# Antibody substitutions against the HicA mRNA interferase

The target is the mRNA interferase HicA from Sphingobacteriaceae: MRSFTPKEIIAVLLANGFVLTRSKGSHQIFANAEKGLKTVVPMHHKDLKKGTLHSILKQADIDPDTL

The starting antibody Fv, with heavy (H:) and light (L:) chains numbered sequentially and target residues left unprefixed, is: VH: EVQLQQSGAELVRAGSSVKMSCKASGYADALATYNWVKQRPGQGLEWIGYIINEVNVTKYNEKFKGKTTLTVDKSSSTAYMQLRSLTSEDSAVYFCARVDFWDDHPEERYWGQGTTLTVSS VL: DISMTQGTSSLSARLGDRVTISCRASQDIDDVLNWYQQKPDGTVSLLIYYADELASGVPSRFSGSGSGTDYSLTISTLEQEDIATYFCQQRWSPARTFGGGTKLEIK

Modelled complex:
């Protein structure tokens, strides 16, 4: 899988109907009210670790192959 | 701190189009959402839609689809709203508000001063 | 869309009074609610975010409370500068919606 930054994944989440609901420390919680889904994005300028990226996408029900 | 400067008052004829601007200063390269809000004289606030400045992702209030186009110019940190097929019901003050995702409190807390639009018959 | 209802469109109170403004959402919005102040000159500013968090620079006499569908804005001791219209807004869904507003006057 290609590398993604938090900024890039937030853009994907927003395009998929997620909105920022809360900031807590260095983490932002995004929710899709229609689908009843939540995911958490760590906020830093580096690429997300592969495991973190997969977890974000799984929680958001987003197919990695569509990116 | 972000400041939002909106374009000046507009007087336009019914049936025409208008494009107004919202320029952000103090933030250069942040991912942000620009929201647009309508307020008719003596009435409350009505959400029009938003646009994200790094990608062309938009969300519109259904009432404003077909009426409104939101765009952003990344190089000038300026968001734009175009209204078309103007009628007297479009006479209002229009606000922009910006949320920066790297802000400590990423809420819609930076508001422009508003742009007054008057549509004449 | 999630509708937001402010039960009172206009409210009069005396200086020093405790004032509470209510806001009800048509469904649970998980505390993702803002309160805004619009001064008579038209200037809009954020007062409260996430239902109960005070925005930077806002006087401590302002507070927010509530959960689920029912939310409130309280001014503990009303001051002259608090003459304004107050709006709630849900940010739980992408289609953000405002309450109808409550105009606060001093009598």
């Amino acid at each position: 899988m290609r590398s993604f930054t938090p900024k890039e994944i937030i853009a994907v989440l927003l395009a998929n109907g997620f909105v920022l609901t809360r900031s807590k420390g260095s983490h932002q919680i995004f929710a899709n009210a229609e689908k009843g889904l939540k995911t958490v994005v760590p906020m830093h300028h580096k690429d997300l670790k592969k495991g973190t990226l997969h977890s974000i996408l799984k929680q958001a029900d987003i197919d990695p192959d569509t990116l | 701190e972000v400041q939002l400067q909106q374009s000046g008052a507009e007087l336009v004829r019914a049936g025409s189009s208008v494009k107004m601007s919202c320029k952000a200063s103090g933030y250069a390269d942040a991912l942000a959402t620009y929201n647009w809000v309508k307020q008719r004289p003596g009435q409350g606030l009505e959400w029009i839609g938003y646009i994200i400045n790094e990608v062309n992702v938009t969300k519109y209030n259904e009432k404003f689809k077909g009426k409104t186009t939101l765009t952003v110019d990344k190089s000038s940190s300026t968001a734009y709203m175009q209204l078309r097929s103007l009628t007297s019901e479009d006479s209002a003050v229009y606000f922009c508000a910006r949320v920066d995702f790297w802000d400590d409190h990423p809420e819609e807390r930076y508001w422009g001063q508003g742009t007054t639009l008057t549509v004449s018959s | 869309d999630i509708s937001m209802t402010q039960g009172t469109s206009s409210l009069s109170a005396r200086l020093g009074d405790r004032v509470t403004i209510s806001c009800r959402a048509s469904q649970d919005i998980d505390d993702v609610l803002n309160w805004y102040q619009q001064k008579p000159d038209g200037t809009v500013s954020l007062l409260i975010y996430y239902a109960d968090e005070l925005a930077s620079g806002v006087p401590s006499r302002f507070s927010g409370s509530g959960s689920g569908t029912d939310y409130s804005l309280t001014i503990s001791t009303l001051e002259q500068e608090d003459i304004a219209t107050y709006f709630c807004q849900q940010r739980w869904s992408p289609a953000r919606t405002f309450g109808g507003g409550t105009k606060l006057e001093i009598k």

All structures and effects on binding are computational predictions, and none is measured.

## H:Leu31 to Tyr, H:Pro106 to Gly

With tyrosine in place of H:Leu31 and glycine in place of H:Pro106, predicted affinity falls. In the parent sequence, the CDR-H1 leucine rests against helical Lys7 and Ile10, and the CDR-H3 proline against Leu20 and Ser23. The mutant cannot be placed reliably, so neither substitution can be singled out.

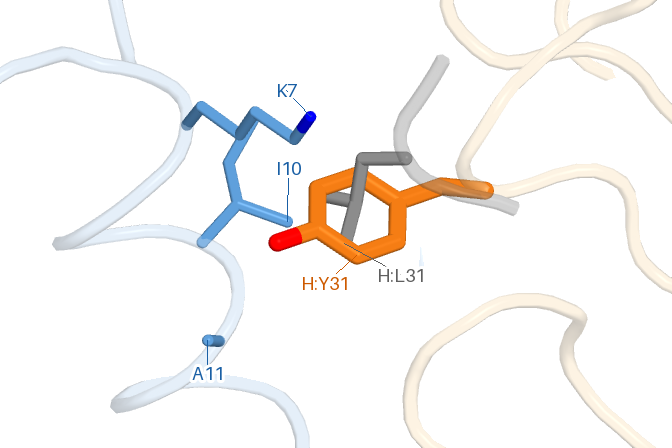
Tyrosine in place of H:Leu31 near Lys7, Ile10 and Ala11, with the old side chain gray, the new one orange and target residues blue. Throughout, dashed lines are the polar contacts of just the one model drawn; the discussion ignores those that don't recur across predictions.

## H:Tyr50 to Thr

Threonine in place of H:Tyr50 leaves predicted affinity about the same. Neither residue at this CDR-H2 position touches the target consistently, which probably explains the tolerance. The tyrosine stays.

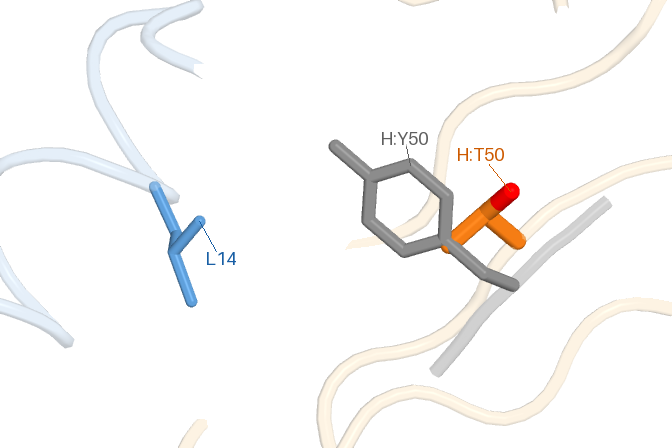
Threonine in place of H:Tyr50, near Leu14.

## L:Arg91 to Tyr

Tyrosine in place of L:Arg91 is computed to be favorable. The CDR-L3 arginine only grazes Val19 and Leu20, whereas the tyrosine packs against Thr21. A neutral ring plausibly suits this uncharged stretch of strand better than a flexible cation. This mutant becomes the parent sequence.

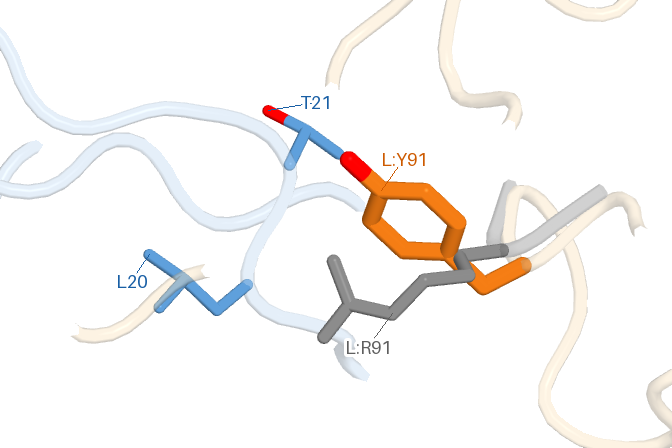
Tyrosine in place of L:Arg91, with Leu20 and Thr21.

## H:Phe101 to Gly

With glycine in place of H:Phe101, the mutant is expected to be a much weaker binder. The CDR-H3 phenylalanine lies against Ile10, Leu14, Leu20 and Phe30, a hydrophobic patch spanning helix and strands, while its backbone hydrogen-bonds to Gln28. No dependable pose remains without the ring, suggesting that it anchors the complex.

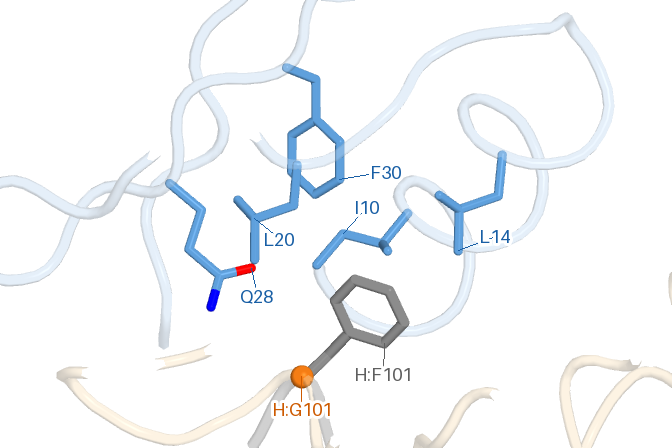
Glycine in place of H:Phe101, with Ile10, Leu14, Leu20, Gln28 and Phe30.

## L:Val32 to Tyr

Tyrosine in place of L:Val32 is strongly disfavored by the calculation. The compact CDR-L1 valine sits against Thr21, and the mutant has no convincing bound arrangement. There may be too little room for a ring.

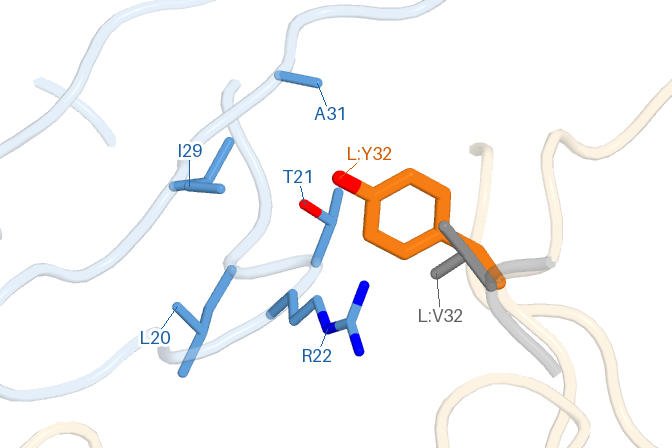
Tyrosine in place of L:Val32, laid onto the parent's pose near Leu20, Thr21 and Arg22.

## H:Phe101 to Met, L:Tyr91 to His

Predicted affinity falls with methionine in place of H:Phe101 and histidine in place of L:Tyr91. Methionine keeps most of the hydrophobic patch but misses Ile10, and histidine gives up the packing on Thr21. The salt bridge from L:Glu53 to Arg22 also disappears. Either substitution could be responsible.

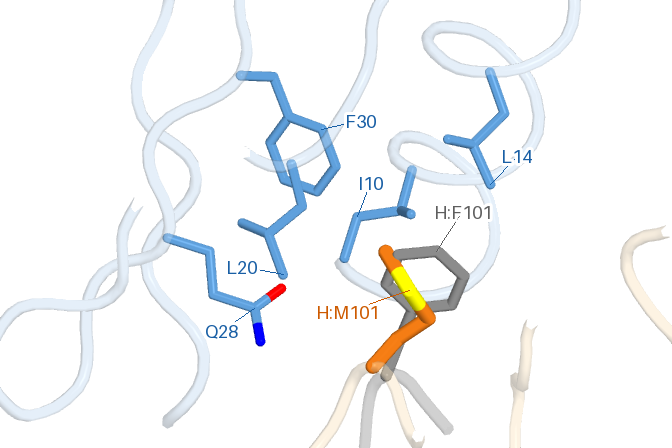
Methionine in place of H:Phe101, with Ile10, Leu14, Leu20 and Phe30.

## H:Phe101 to Ile, L:Tyr91 to Lys

Isoleucine in place of H:Phe101 with lysine in place of L:Tyr91 is computed to be unfavorable. Isoleucine reaches helical Ile10 and Leu14 but not Leu20 or Phe30, and lysine merely brushes Val19. Although their effects cannot be separated, both residues cover less of the target than the rings they replace.

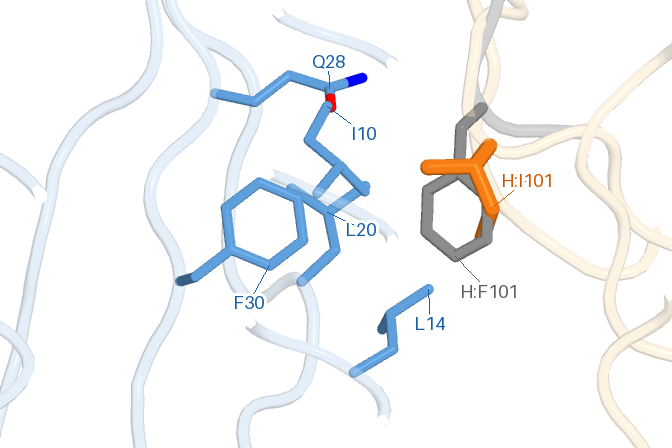
Isoleucine in place of H:Phe101, with Ile10, Leu14, Leu20 and Phe30.

## H:Pro106 to His, L:Asp30 to Tyr

With histidine in place of H:Pro106 and tyrosine in place of L:Asp30, predicted affinity falls sharply. The substitutions remove a rigid residue lying on Leu20 and Ser23 and the CDR-L1 carboxylate paired with Lys38. The mutant's placement is too uncertain to show which loss matters more.

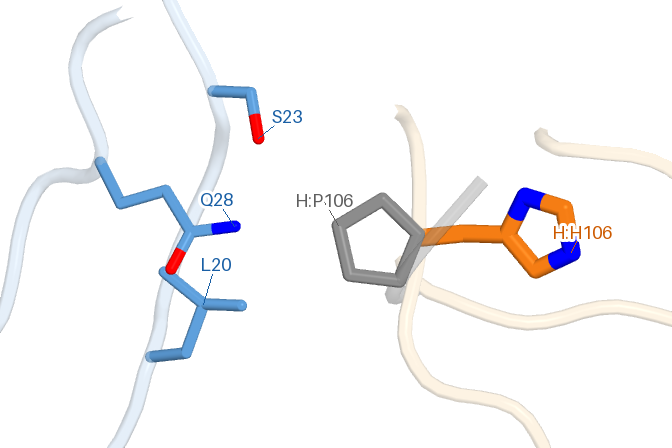
Histidine in place of H:Pro106, with Leu20, Ser23 and Gln28.

## H:Thr33 to Trp, L:Pro94 to Met

Tryptophan in place of H:Thr33 with methionine in place of L:Pro94 is expected to give a weaker binder. Threonine skims Leu14, yet the bulkier tryptophan finds no lasting contact. Methionine keeps the proline's contact with Gly17 but loses Val19. The added bulk covers nothing new, though the cause remains unresolved.

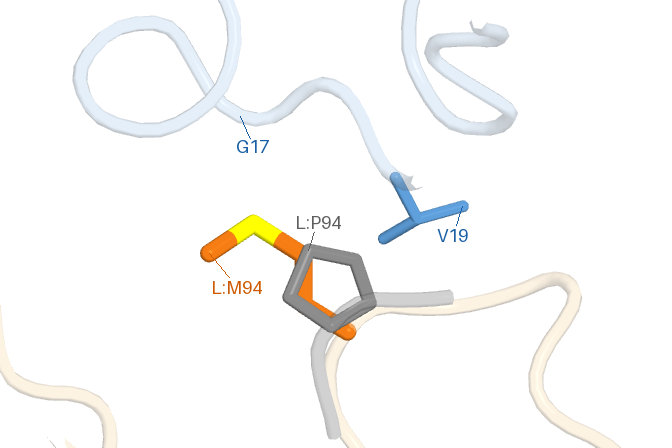
Methionine in place of L:Pro94, with Gly17 and Val19.

## L:Glu53 to Tyr, L:Ser93 to Asp

Tyrosine in place of L:Glu53 with aspartate in place of L:Ser93 is computed to be roughly neutral. In CDR-L2, a salt bridge to Arg22 gives way to ring packing on the same arginine, possibly an even trade. Position L:93 stays at the fringe of Val19. Neither substitution is kept.

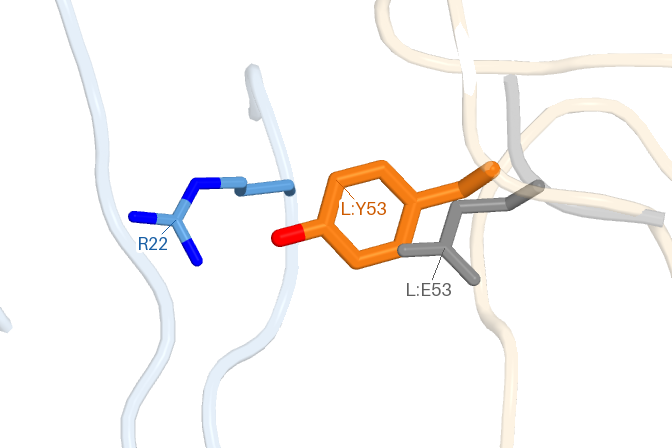
Tyrosine in place of L:Glu53, beside Arg22.

## H:Trp102 to Gly, L:Val32 to Asn

Predicted affinity hardly moves with glycine in place of H:Trp102 and asparagine in place of L:Val32. Asparagine, close to valine in size, still meets Thr21. Glycine abandons the tryptophan's packing on the Met43, His44 and His45 loop, and H:Phe101 loses its hydrogen bond to Gln28. The contacts do not explain why this costs so little. The parent sequence stands.

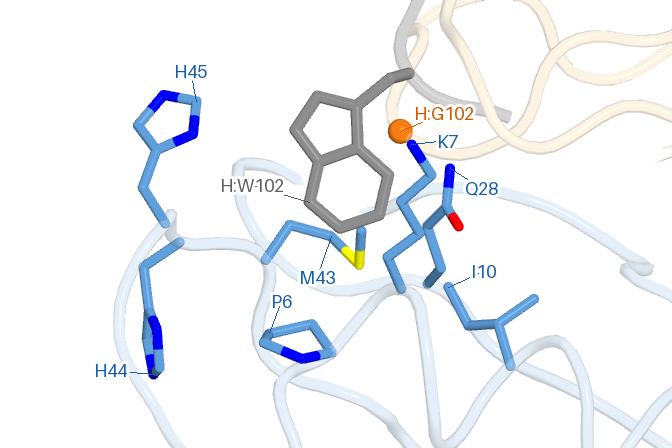
Glycine in place of H:Trp102, with Gln28, Met43, His44 and His45.

## H:Leu31 to Phe, H:Trp102 to Tyr

Phenylalanine in place of H:Leu31 with tyrosine in place of H:Trp102 is favored by the calculation. Phenylalanine stays on Lys7 and Ile10, though not Ala11. Tyrosine preserves the loop packing and adds a hydrogen bond to the His44 backbone. That bond may contribute, but neither substitution is tested alone. Both enter the parent sequence.

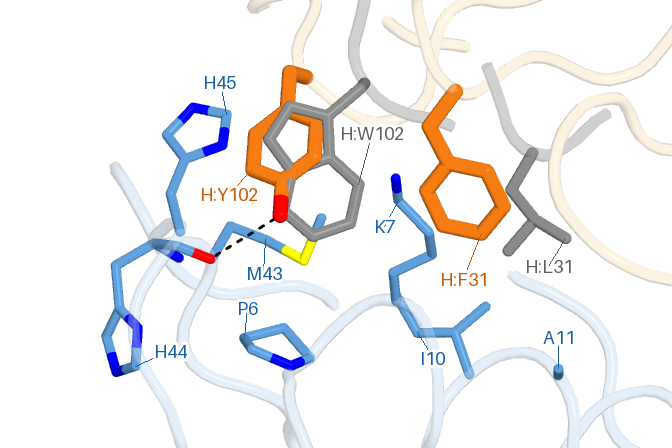
Phenylalanine in place of H:Leu31 and tyrosine in place of H:Trp102, with Lys7, Ile10, Met43, His44 and His45.

## L:Tyr91 to Phe, L:Ser93 to Leu

With phenylalanine in place of L:Tyr91 and leucine in place of L:Ser93, the mutant is expected to be a weaker binder. Phenylalanine only brushes Thr21 and its neighbors, while leucine remains marginal near Val19 and Ala33. The tyrosine hydroxyl may help seat the ring, although the leucine could share the cost.

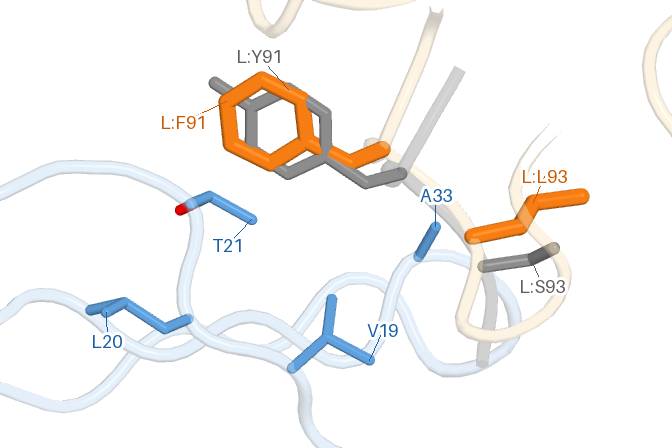
Phenylalanine in place of L:Tyr91 and leucine in place of L:Ser93, with Val19, Leu20, Thr21 and Ala33.

## L:Pro94 to Val

Predicted affinity rises with valine in place of L:Pro94. Valine keeps Gly17 and loses Val19, so local contacts do not explain the gain. Elsewhere, H:Val57 gains packing on Leu14 and Ala15, and H:Glu107 on Arg22, suggesting that the Fv settles differently. The valine is carried forward.

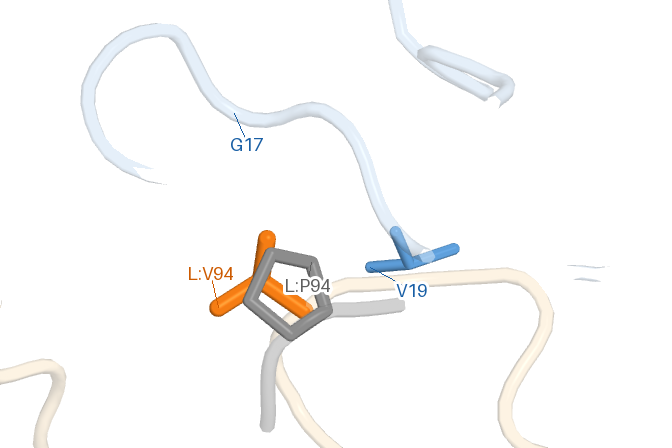
Valine in place of L:Pro94, with Gly17 and Val19.

## H:Ala30 to Thr

Threonine in place of H:Ala30 makes little difference to predicted affinity. Neither side chain at this CDR-H1 position engages the target steadily, and the parent sequence keeps alanine.

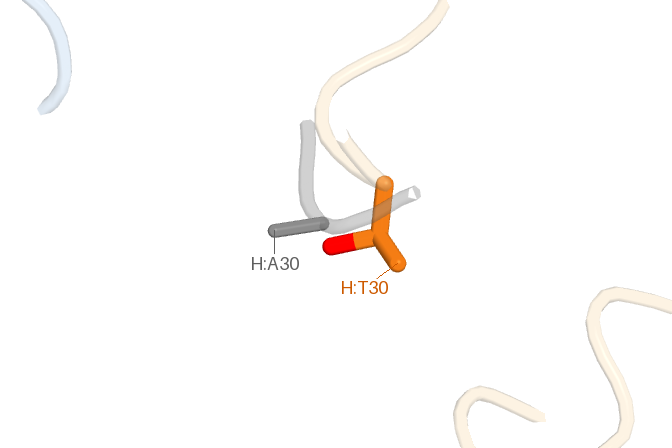
Threonine in place of H:Ala30, with no target residue close enough to draw.

## H:Tyr102 to Gly

Glycine in place of H:Tyr102 is computed to be unfavorable. Packing on Met43 and His45 vanishes, along with the hydrogen bond to His44. The glycine backbone bonds to Gln28, but H:Phe101 loses that bond, and H:Glu54 its salt bridge to Lys7. Since the earlier mutant lacking tryptophan here was neutral, tyrosine may offer something beyond bulk, although the backgrounds differ.

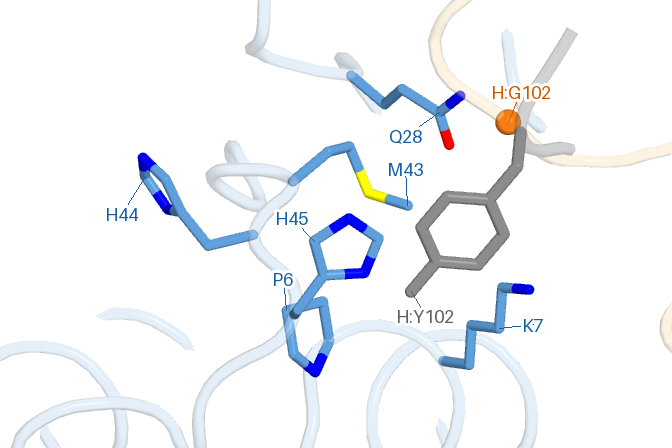
Glycine in place of H:Tyr102, with Gln28, Met43, His44 and His45.

## H:Ala30 to Thr, H:Val55 to Tyr

Threonine in place of H:Ala30 with tyrosine in place of H:Val55 is expected to give a stronger binder. The CDR-H2 valine touches only Ala11, whereas tyrosine extends along the helix over Lys7, Glu8 and Ala11. Threonine just grazes Lys7 and was neutral alone, so tyrosine probably supplies the gain. Both are kept, even though framework H:Lys74 now lies near the like-charged Lys7.

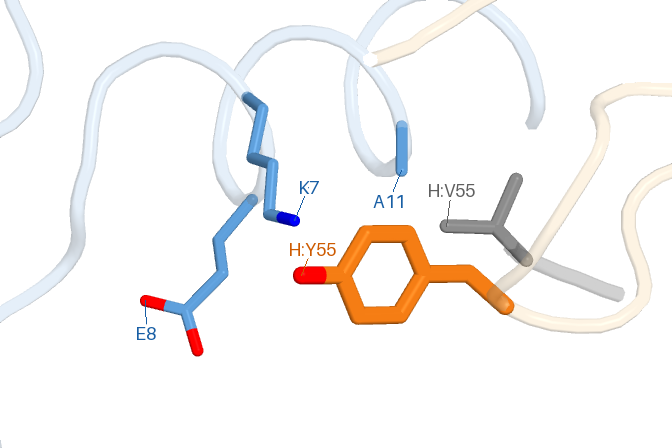
Tyrosine in place of H:Val55, with Lys7, Glu8 and Ala11.

## H:Tyr55 to Trp, H:Glu107 to Thr

Tryptophan in place of H:Tyr55 with threonine in place of H:Glu107 is disfavored by the calculation. Tryptophan retains Glu8 and Ala11 but loses Lys7, as does H:Glu54. The CDR-H3 glutamate packs on Arg22 and Ser23 and hydrogen-bonds to the serine's side chain and backbone, all of which the shorter threonine forfeits. Either change could account for the decline.

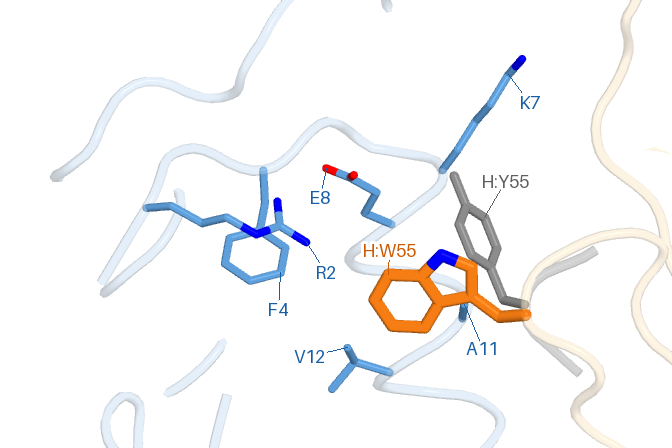
Tryptophan in place of H:Tyr55, with Lys7, Glu8 and Ala11.

## The final design

The best design carries H:Thr30, H:Phe31, H:Tyr55, H:Tyr102, L:Tyr91 and L:Val94. It has a confidently modelled interface and is expected to be a much stronger binder than the starting Fv.

Its sequence is: VH: EVQLQQSGAELVRAGSSVKMSCKASGYADTFATYNWVKQRPGQGLEWIGYIINEYNVTKYNEKFKGKTTLTVDKSSSTAYMQLRSLTSEDSAVYFCARVDFYDDHPEERYWGQGTTLTVSS VL: DISMTQGTSSLSARLGDRVTISCRASQDIDDVLNWYQQKPDGTVSLLIYYADELASGVPSRFSGSGSGTDYSLTISTLEQEDIATYFCQQYWSVARTFGGGTKLEIK

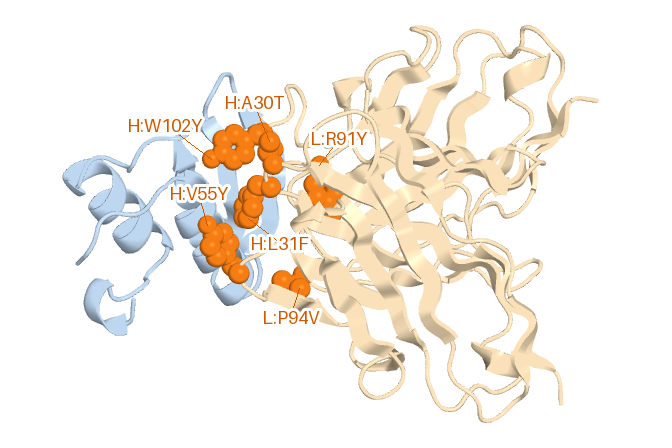
The final complex, with the target pale blue, the binder pale orange and side chains that differ from the start as orange spheres.

## What HicA wants from a binder

The predictions favor an aromatic anchor, H:Phe101, spanning Ile10, Leu14, Leu20 and Phe30. Around it they favor rings that fit their sites: H:Phe31 and H:Tyr55 along the helix, H:Tyr102 at the His44 loop, and L:Tyr91 on Thr21. The last two also hydrogen-bond to the target's backbone in the final model, so their sites appear to suit rings with a polar tip.

Compact residues seem to suit L:32, L:94 and H:106, though the proline at H:106 is only ever replaced alongside another substitution. The best model also surrounds the interface with carboxylates: H:Glu54 at Lys7, L:Asp30 at Lys38, L:Glu53 at Arg22 and H:Glu107 at Ser23. Their individual worth is untested, and a tyrosine appears tolerable at L:53.

The calculations argue most clearly against removing the H:101 ring or placing a large ring at L:32. They also disfavor stripping the tyrosine from H:102, and every mutant that gives up L:Tyr91. Changes at H:30 or H:50 alone, with no steady target contact, offer little predicted gain.